# Tuning a nanobody against filamentous hemagglutinin

The landmark of this site on bacterial filamentous hemagglutinin is a tryptophan on a helical face, with the nanobody's aromatic side chains gathered around it. All the structures and binding effects below are predictions from evaluating modelled interfaces, with nothing measured.

Target sequence (possibly a single domain): MSINNARTIEGLREMIVTKASETTLADSQYDYGHVNGWLGALYWANEIDRTVMEELKNEAKAAFEQAVAALNK

Starting nanobody: EVQLVESGGGLVQPGGSLTLSCAASGFTSSGYPMAWYRQAPGKKRELVAFIDRRGRINYMDSVKGRFTISRDNAKNSVYLQMNSLRAEDTAVYYCAAMINEDDEYSWGQGTLVTVSS

Numbering is sequential along each chain, not by an antibody scheme. The tryptophan is target Trp44, met by binder Tyr37, Tyr105 and Trp107. Further along, CDR2 covers target Tyr30, His34 and Trp38. Each round mutates the best design so far, called the template, and is compared with it.

## Round 1: N58E and D103N

If N58E and D103N are introduced, the predicted verdict for binding is a large improvement. In CDR2, Glu58 keeps the asparagine's hydrogen bond to target His34 and its contact with Trp38, and adds packing against His34.

In CDR3, Asp103 sits near the like charge of target Glu54. Neutral Asn103 removes that pairing, keeps the backbone hydrogen bond to target Trp44, rests against Gly40 and Lys57, and hydrogen-bonds to Lys57. Relief of repulsion plausibly helps, but the credit cannot be divided. Both mutations enter the template.

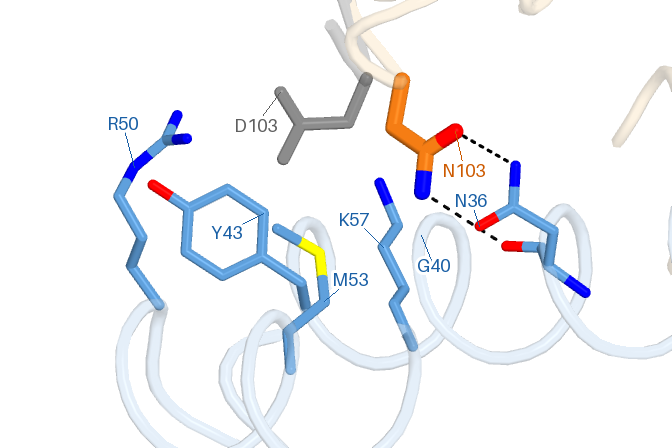
D103N, with the old side chain gray, the new one orange, and target residues including Asn36, Gly40 and Lys57 blue. Throughout, dashed lines are the polar contacts of just the one model drawn; some don't hold up in repeat predictions, and the text doesn't count them.

## Round 2: M98E

Variant M98E behaves as an improved binder in the prediction. Met98 in CDR3 lies against target Gly37, whereas Glu98 only grazes Asn36 and Gly37. Nearby, the backbone of binder Glu101 gains a hydrogen bond to target Lys57, while binder Tyr105 loses its packing on Ala41. The glutamate does little directly, so the benefit may come from how the loop settles. M98E is carried forward.

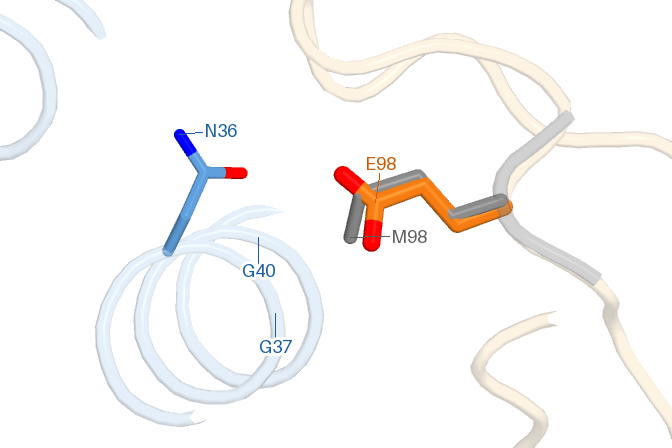
M98E beside target Asn36, Gly37 and Gly40.

## Round 3: Y105F

Once Y105F is made, the modelled interaction with the target is severely undermined. In the template, Tyr105 of CDR3 hydrogen-bonds to the backbone of target Ala41 and leans on Trp44. Phenylalanine contacts Gly40, Ala41 and Trp44, but has no hydroxyl to make that bond. The bonds from binder Glu101 to target Lys57 and binder Asn103 to target Asn36 also go, suggesting that the hydroxyl helps position the whole loop. Tyr105 stays.

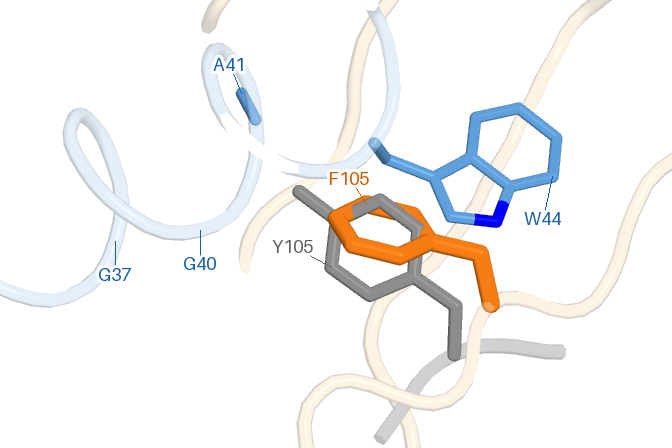
Y105F among target Gly37, Gly40, Ala41 and Trp44.

## Round 4: I57P

Under I57P, predicted affinity for the target goes up sharply. Either residue at this CDR2 position only brushes target His34, so direct contacts do not explain the gain. Elsewhere, binder Glu98 gains a hydrogen bond to target Asn36, and binder Lys44 loses its salt bridge to target Glu47. Proline restricts the backbone and may favor a useful CDR2 shape. It joins the template.

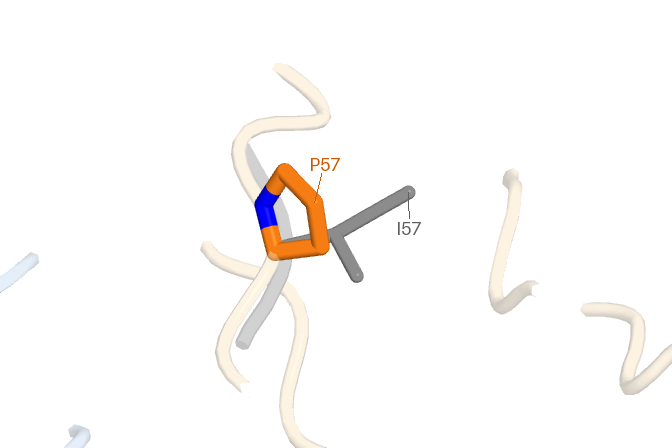
I57P, with no target residue close enough to be drawn.

## Round 5: D52P and E101G

If D52P and E101G are introduced, the computed verdict is a large impairment. Pro52 in CDR2 still touches target His34 but cannot replace the aspartate's hydrogen bond to it. In CDR3, Gly101 has no steady contact, where Glu101 bonds through its backbone to target Asn36 and Lys57. Binder Arg56 also loses its bond to the target Tyr30 backbone and its salt bridge with Asp31. Proline may distort one loop, or glycine loosen the other. Neither is kept.

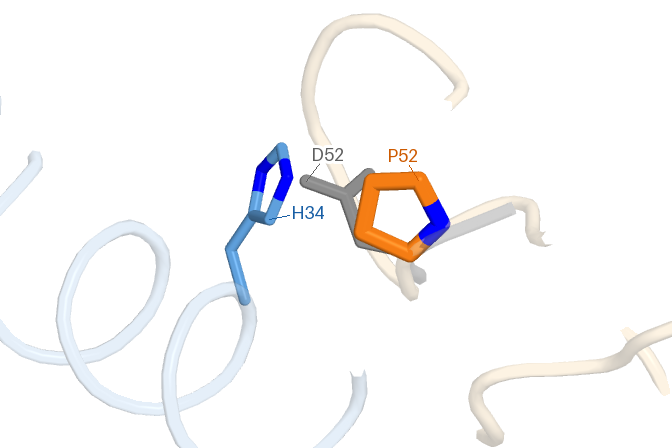
D52P next to target His34.

## Round 6: P57Y and Y105D

The variant with P57Y and Y105D is predicted to be a badly compromised binder. Tyr57, like the proline, hardly reaches target His34. Asp105 still meets target Trp44 but lacks the tyrosine's bond to Ala41, and binder Glu98 and Glu101 lose their hydrogen bonds to the target. The salt bridge from binder Lys44 to target Glu47 returns without rescuing the design. Either mutation could be responsible, and the template stands.

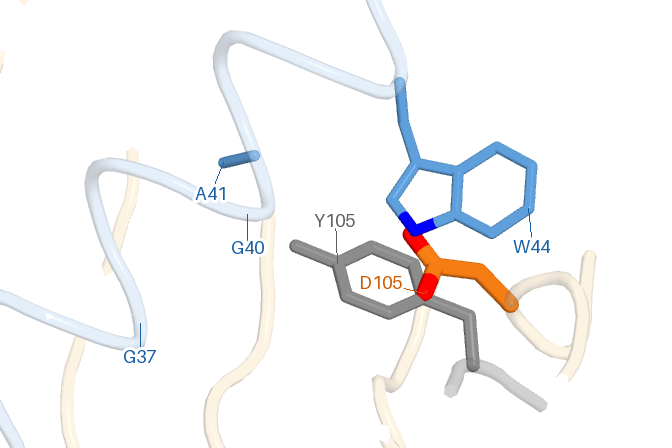
Y105D with target Gly37, Gly40, Ala41 and Trp44.

## Round 7: E98S

Once E98S is made, the predicted interaction is preserved at about the template's level. Serine gives up the glutamate's hydrogen bond to target Asn36 and finds no lasting contact of its own. That bond therefore looks dispensable, and round 2 may owe more to replacing methionine with something polar than to glutamate specifically. The template retains Glu98.

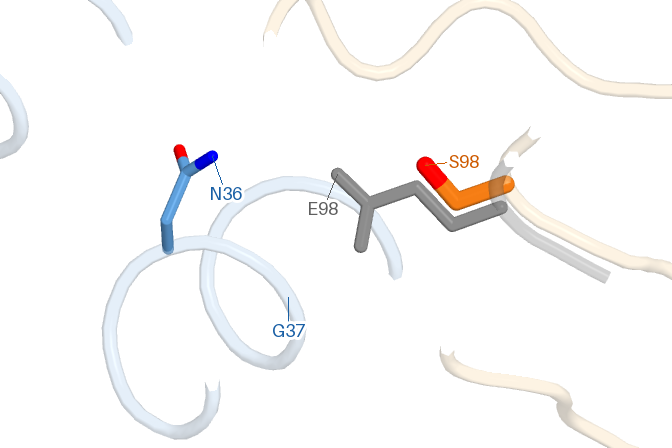
E98S near target Asn36 and Gly37.

## Round 8: D102N

Under D102N, computed affinity holds roughly steady. Both aspartate and asparagine at this CDR3 position make only glancing contact with target Lys57. The same substitution appears next door in round 1, but here the side chain is probably too peripheral for its charge to matter. Asp102 stays.

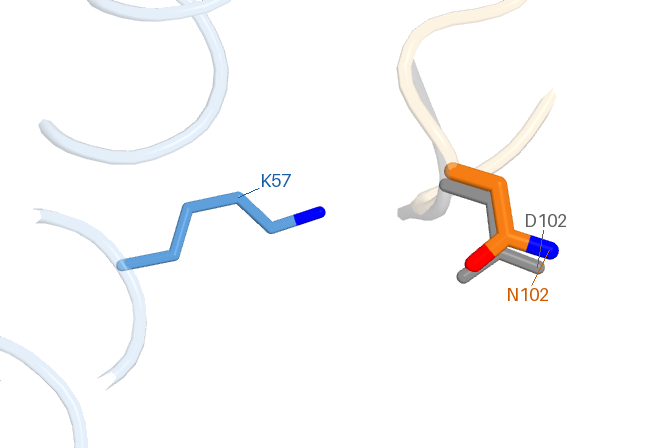
D102N alongside target Lys57.

## Round 9: F50I

If F50I is introduced, binding is expected to be greatly impaired. Phe50 in CDR2 spans target His34, Gly37 and Trp38, while isoleucine no longer reaches His34. Binder Glu98 and Glu101 also lose their hydrogen bonds to the target. A glycine leaves a shallow hollow on a helix, and a flat ring probably covers this one better than a shorter, branched side chain. The mutation is dropped.

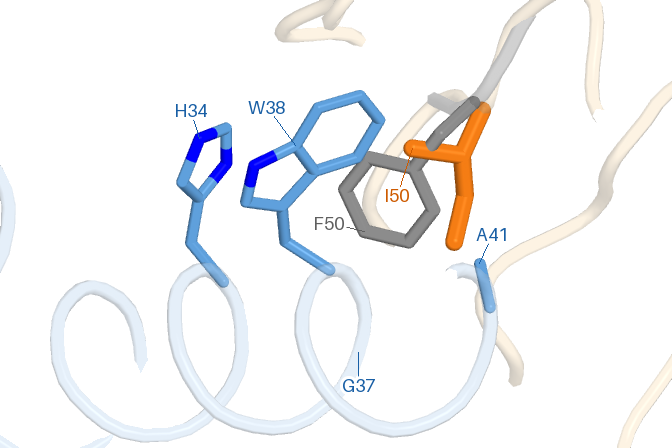
F50I against target His34, Gly37, Trp38 and Ala41.

## Round 10: R54Y and N103I

The variant carrying R54Y and N103I behaves as a much poorer binder in the model. Tyr54 in CDR2 keeps the arginine's packing on target Tyr30 but forfeits its salt bridge with Asp27.

Binder Asn103 is by now well connected: it hydrogen-bonds to target Asn36, Lys57 and, through its own backbone, Trp44, and lies against Gly40 and Met53. Ile103 merely skims Trp44. Both mutations remove polar contacts, so the blame cannot be assigned to one, and neither is adopted.

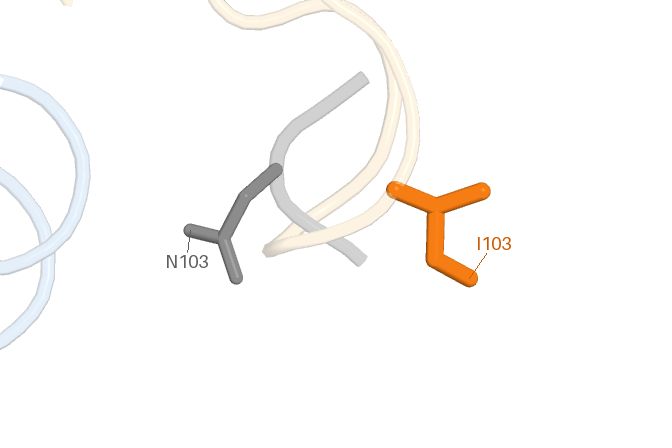
N103I, with the old binder laid onto the new pose and no target residue near enough to be drawn.

## Round 11: R53F

Once R53F is made, the computed interaction is greatly weakened. Arginine and phenylalanine both rest on target Tyr30, so the local contacts do not explain the drop. The visible losses are over in CDR3, where Glu98 lets go of target Asn36, and Glu101 of Asn36 and Lys57. Perhaps this CDR2 change shifts how the whole nanobody sits. Arg53 remains.

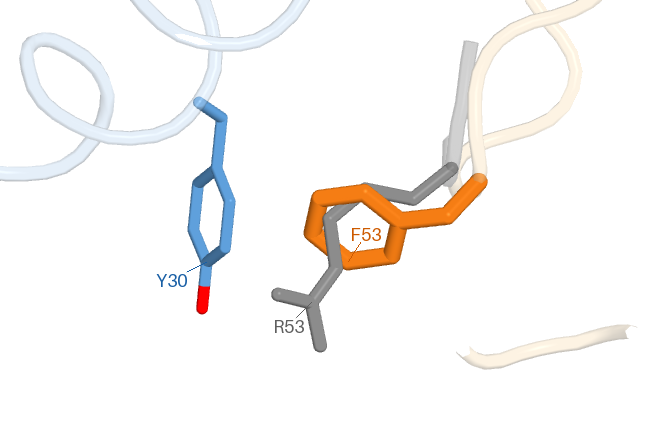
R53F beside target Tyr30.

## Round 12: E98Y and N103D

Under E98Y and N103D, predicted affinity goes down. Tyr98 trades the bond to target Asn36 for one to Lys57, and covers Gly37 and Gly40. Asp103, however, loses the asparagine's network and is left just grazing target Trp44. The returning negative charge may be unwelcome, or the tyrosine may crowd the loop. The template is unchanged.

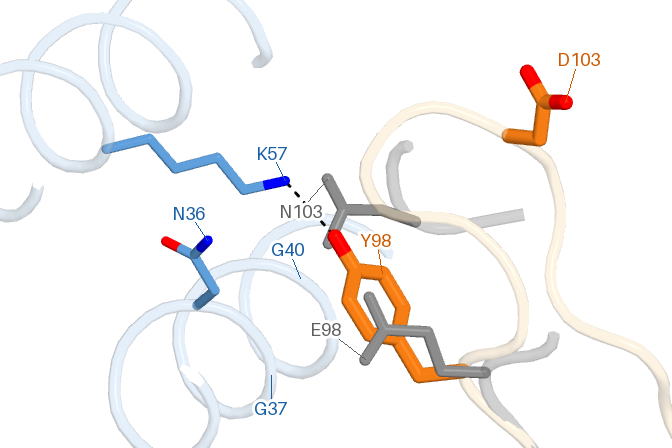
N103D and E98Y, with the old binder laid onto the new pose, near target Asn36, Gly37, Gly40 and Lys57.

## Round 13: N103W

If N103W is introduced, the predicted verdict is essentially no change. Despite its bulk, tryptophan preserves the hydrogen bonds to target Asn36 and Trp44, and spreads over Asn36, Gly40, Met53, Glu54 and Lys57. The bond to Lys57 goes, as does the one from binder Glu98 to Asn36. Wider packing may offset those losses. Asn103 stays in the template.

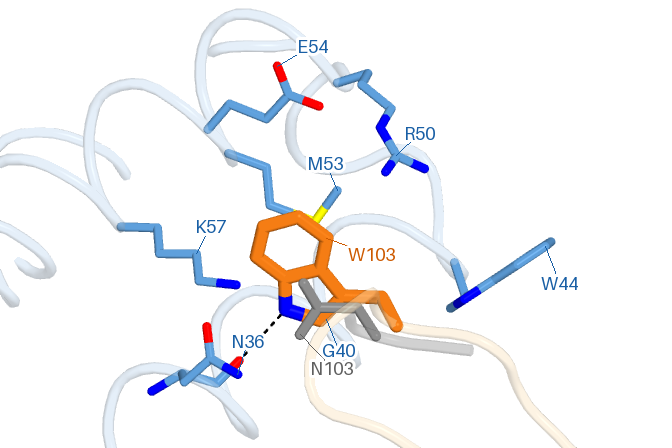
N103W amid target residues including Asn36, Gly40, Trp44, Met53, Glu54 and Lys57.

## Round 14: N103H

Variant N103H comes out of the prediction as a compromised binder. Histidine keeps the packing on target Gly40 and Met53 but none of the asparagine's hydrogen bonds. Binder Tyr37 and Phe50 also lose packing on target Ala41 and His34, respectively. Set beside the tryptophan result, this suggests that hydrogen-bond geometry matters more here than size. N103H is not kept.

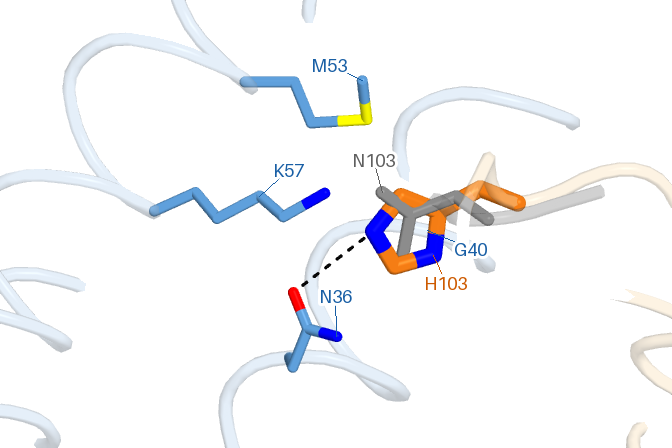
N103H with target Asn36, Gly40, Met53 and Lys57.

## Round 15: Y105A

Once Y105A is made, the modelled interaction is undermined. Alanine still touches target Trp44, but the bond to the Ala41 backbone disappears, along with those made by binder Glu98 and Glu101. Phenylalanine, aspartate and alanine all miss that Ala41 bond, which points to a need for a hydroxyl held at tyrosine's reach. The contacts do not show why alanine costs less than phenylalanine. Tyr105 is retained.

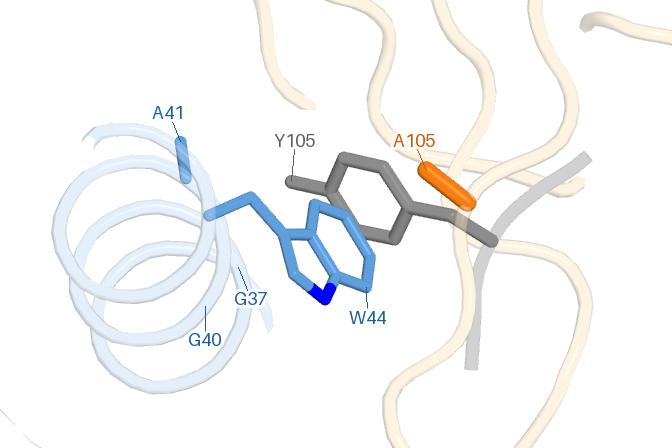
Y105A facing target Gly37, Gly40, Ala41 and Trp44.

## Round 16: R54K

Under R54K, expected affinity holds about steady. Lysine reproduces both the arginine's salt bridge with target Asp27 and its packing on Tyr30. A positive charge on a long, flexible side chain seems sufficient, something the tyrosine of round 10 cannot supply. The template keeps Arg54.

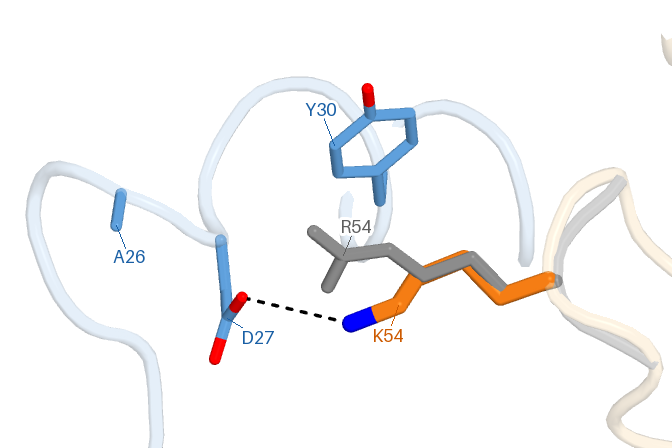
R54K near target Ala26, Asp27 and Tyr30.

## The best design and what the target wants

The best design is the template from round 4, carrying I57P, N58E, M98E and D103N. It is predicted to bind far better than the start, and its interface is modelled with confidence.

Final nanobody: EVQLVESGGGLVQPGGSLTLSCAASGFTSSGYPMAWYRQAPGKKRELVAFIDRRGRPEYMDSVKGRFTISRDNAKNSVYLQMNSLRAEDTAVYYCAAEINEDNEYSWGQGTLVTVSS

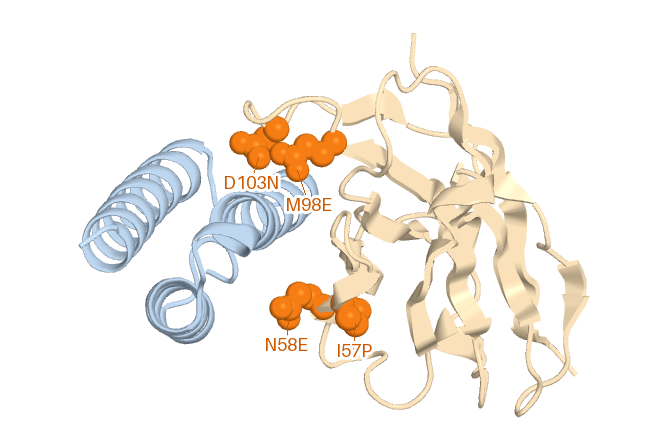
The whole final complex, with the target pale blue, the binder pale orange, and side chains that differ from the start as orange spheres.

The predictions favor an aromatic core held in place by hydrogen bonds. Binder Phe50 covers target His34, Gly37 and Trp38, while binder Tyr105 meets target Trp44 and bonds to the Ala41 backbone. Framework Tyr37, Arg45, Leu47 and Trp107 complete this surface, though no round tests them.

In CDR3, the favored residue at 103 hydrogen-bonds to target Asn36 while keeping its backbone bonded to Trp44, as asparagine and tryptophan both do. The backbone bonds of binder Glu101 vanish in many of the poorer variants and look worth preserving. Position 98 accepts glutamate or serine, and 102 aspartate or asparagine.

In CDR2, the predictions favor arginine at 53, arginine or lysine at 54 opposite target Asp27, and proline at 57. Binder Asp52 and Glu58 both hydrogen-bond to target His34, although neither position is tested alone.

The predictions argue against removing the ring at binder position 50 or the hydroxyl at 105, and against phenylalanine at 53 or histidine at 103. With less certainty, since they come from paired mutations, they also disfavor proline at 52, tyrosine at 54, glycine at 101, and isoleucine or aspartate at 103.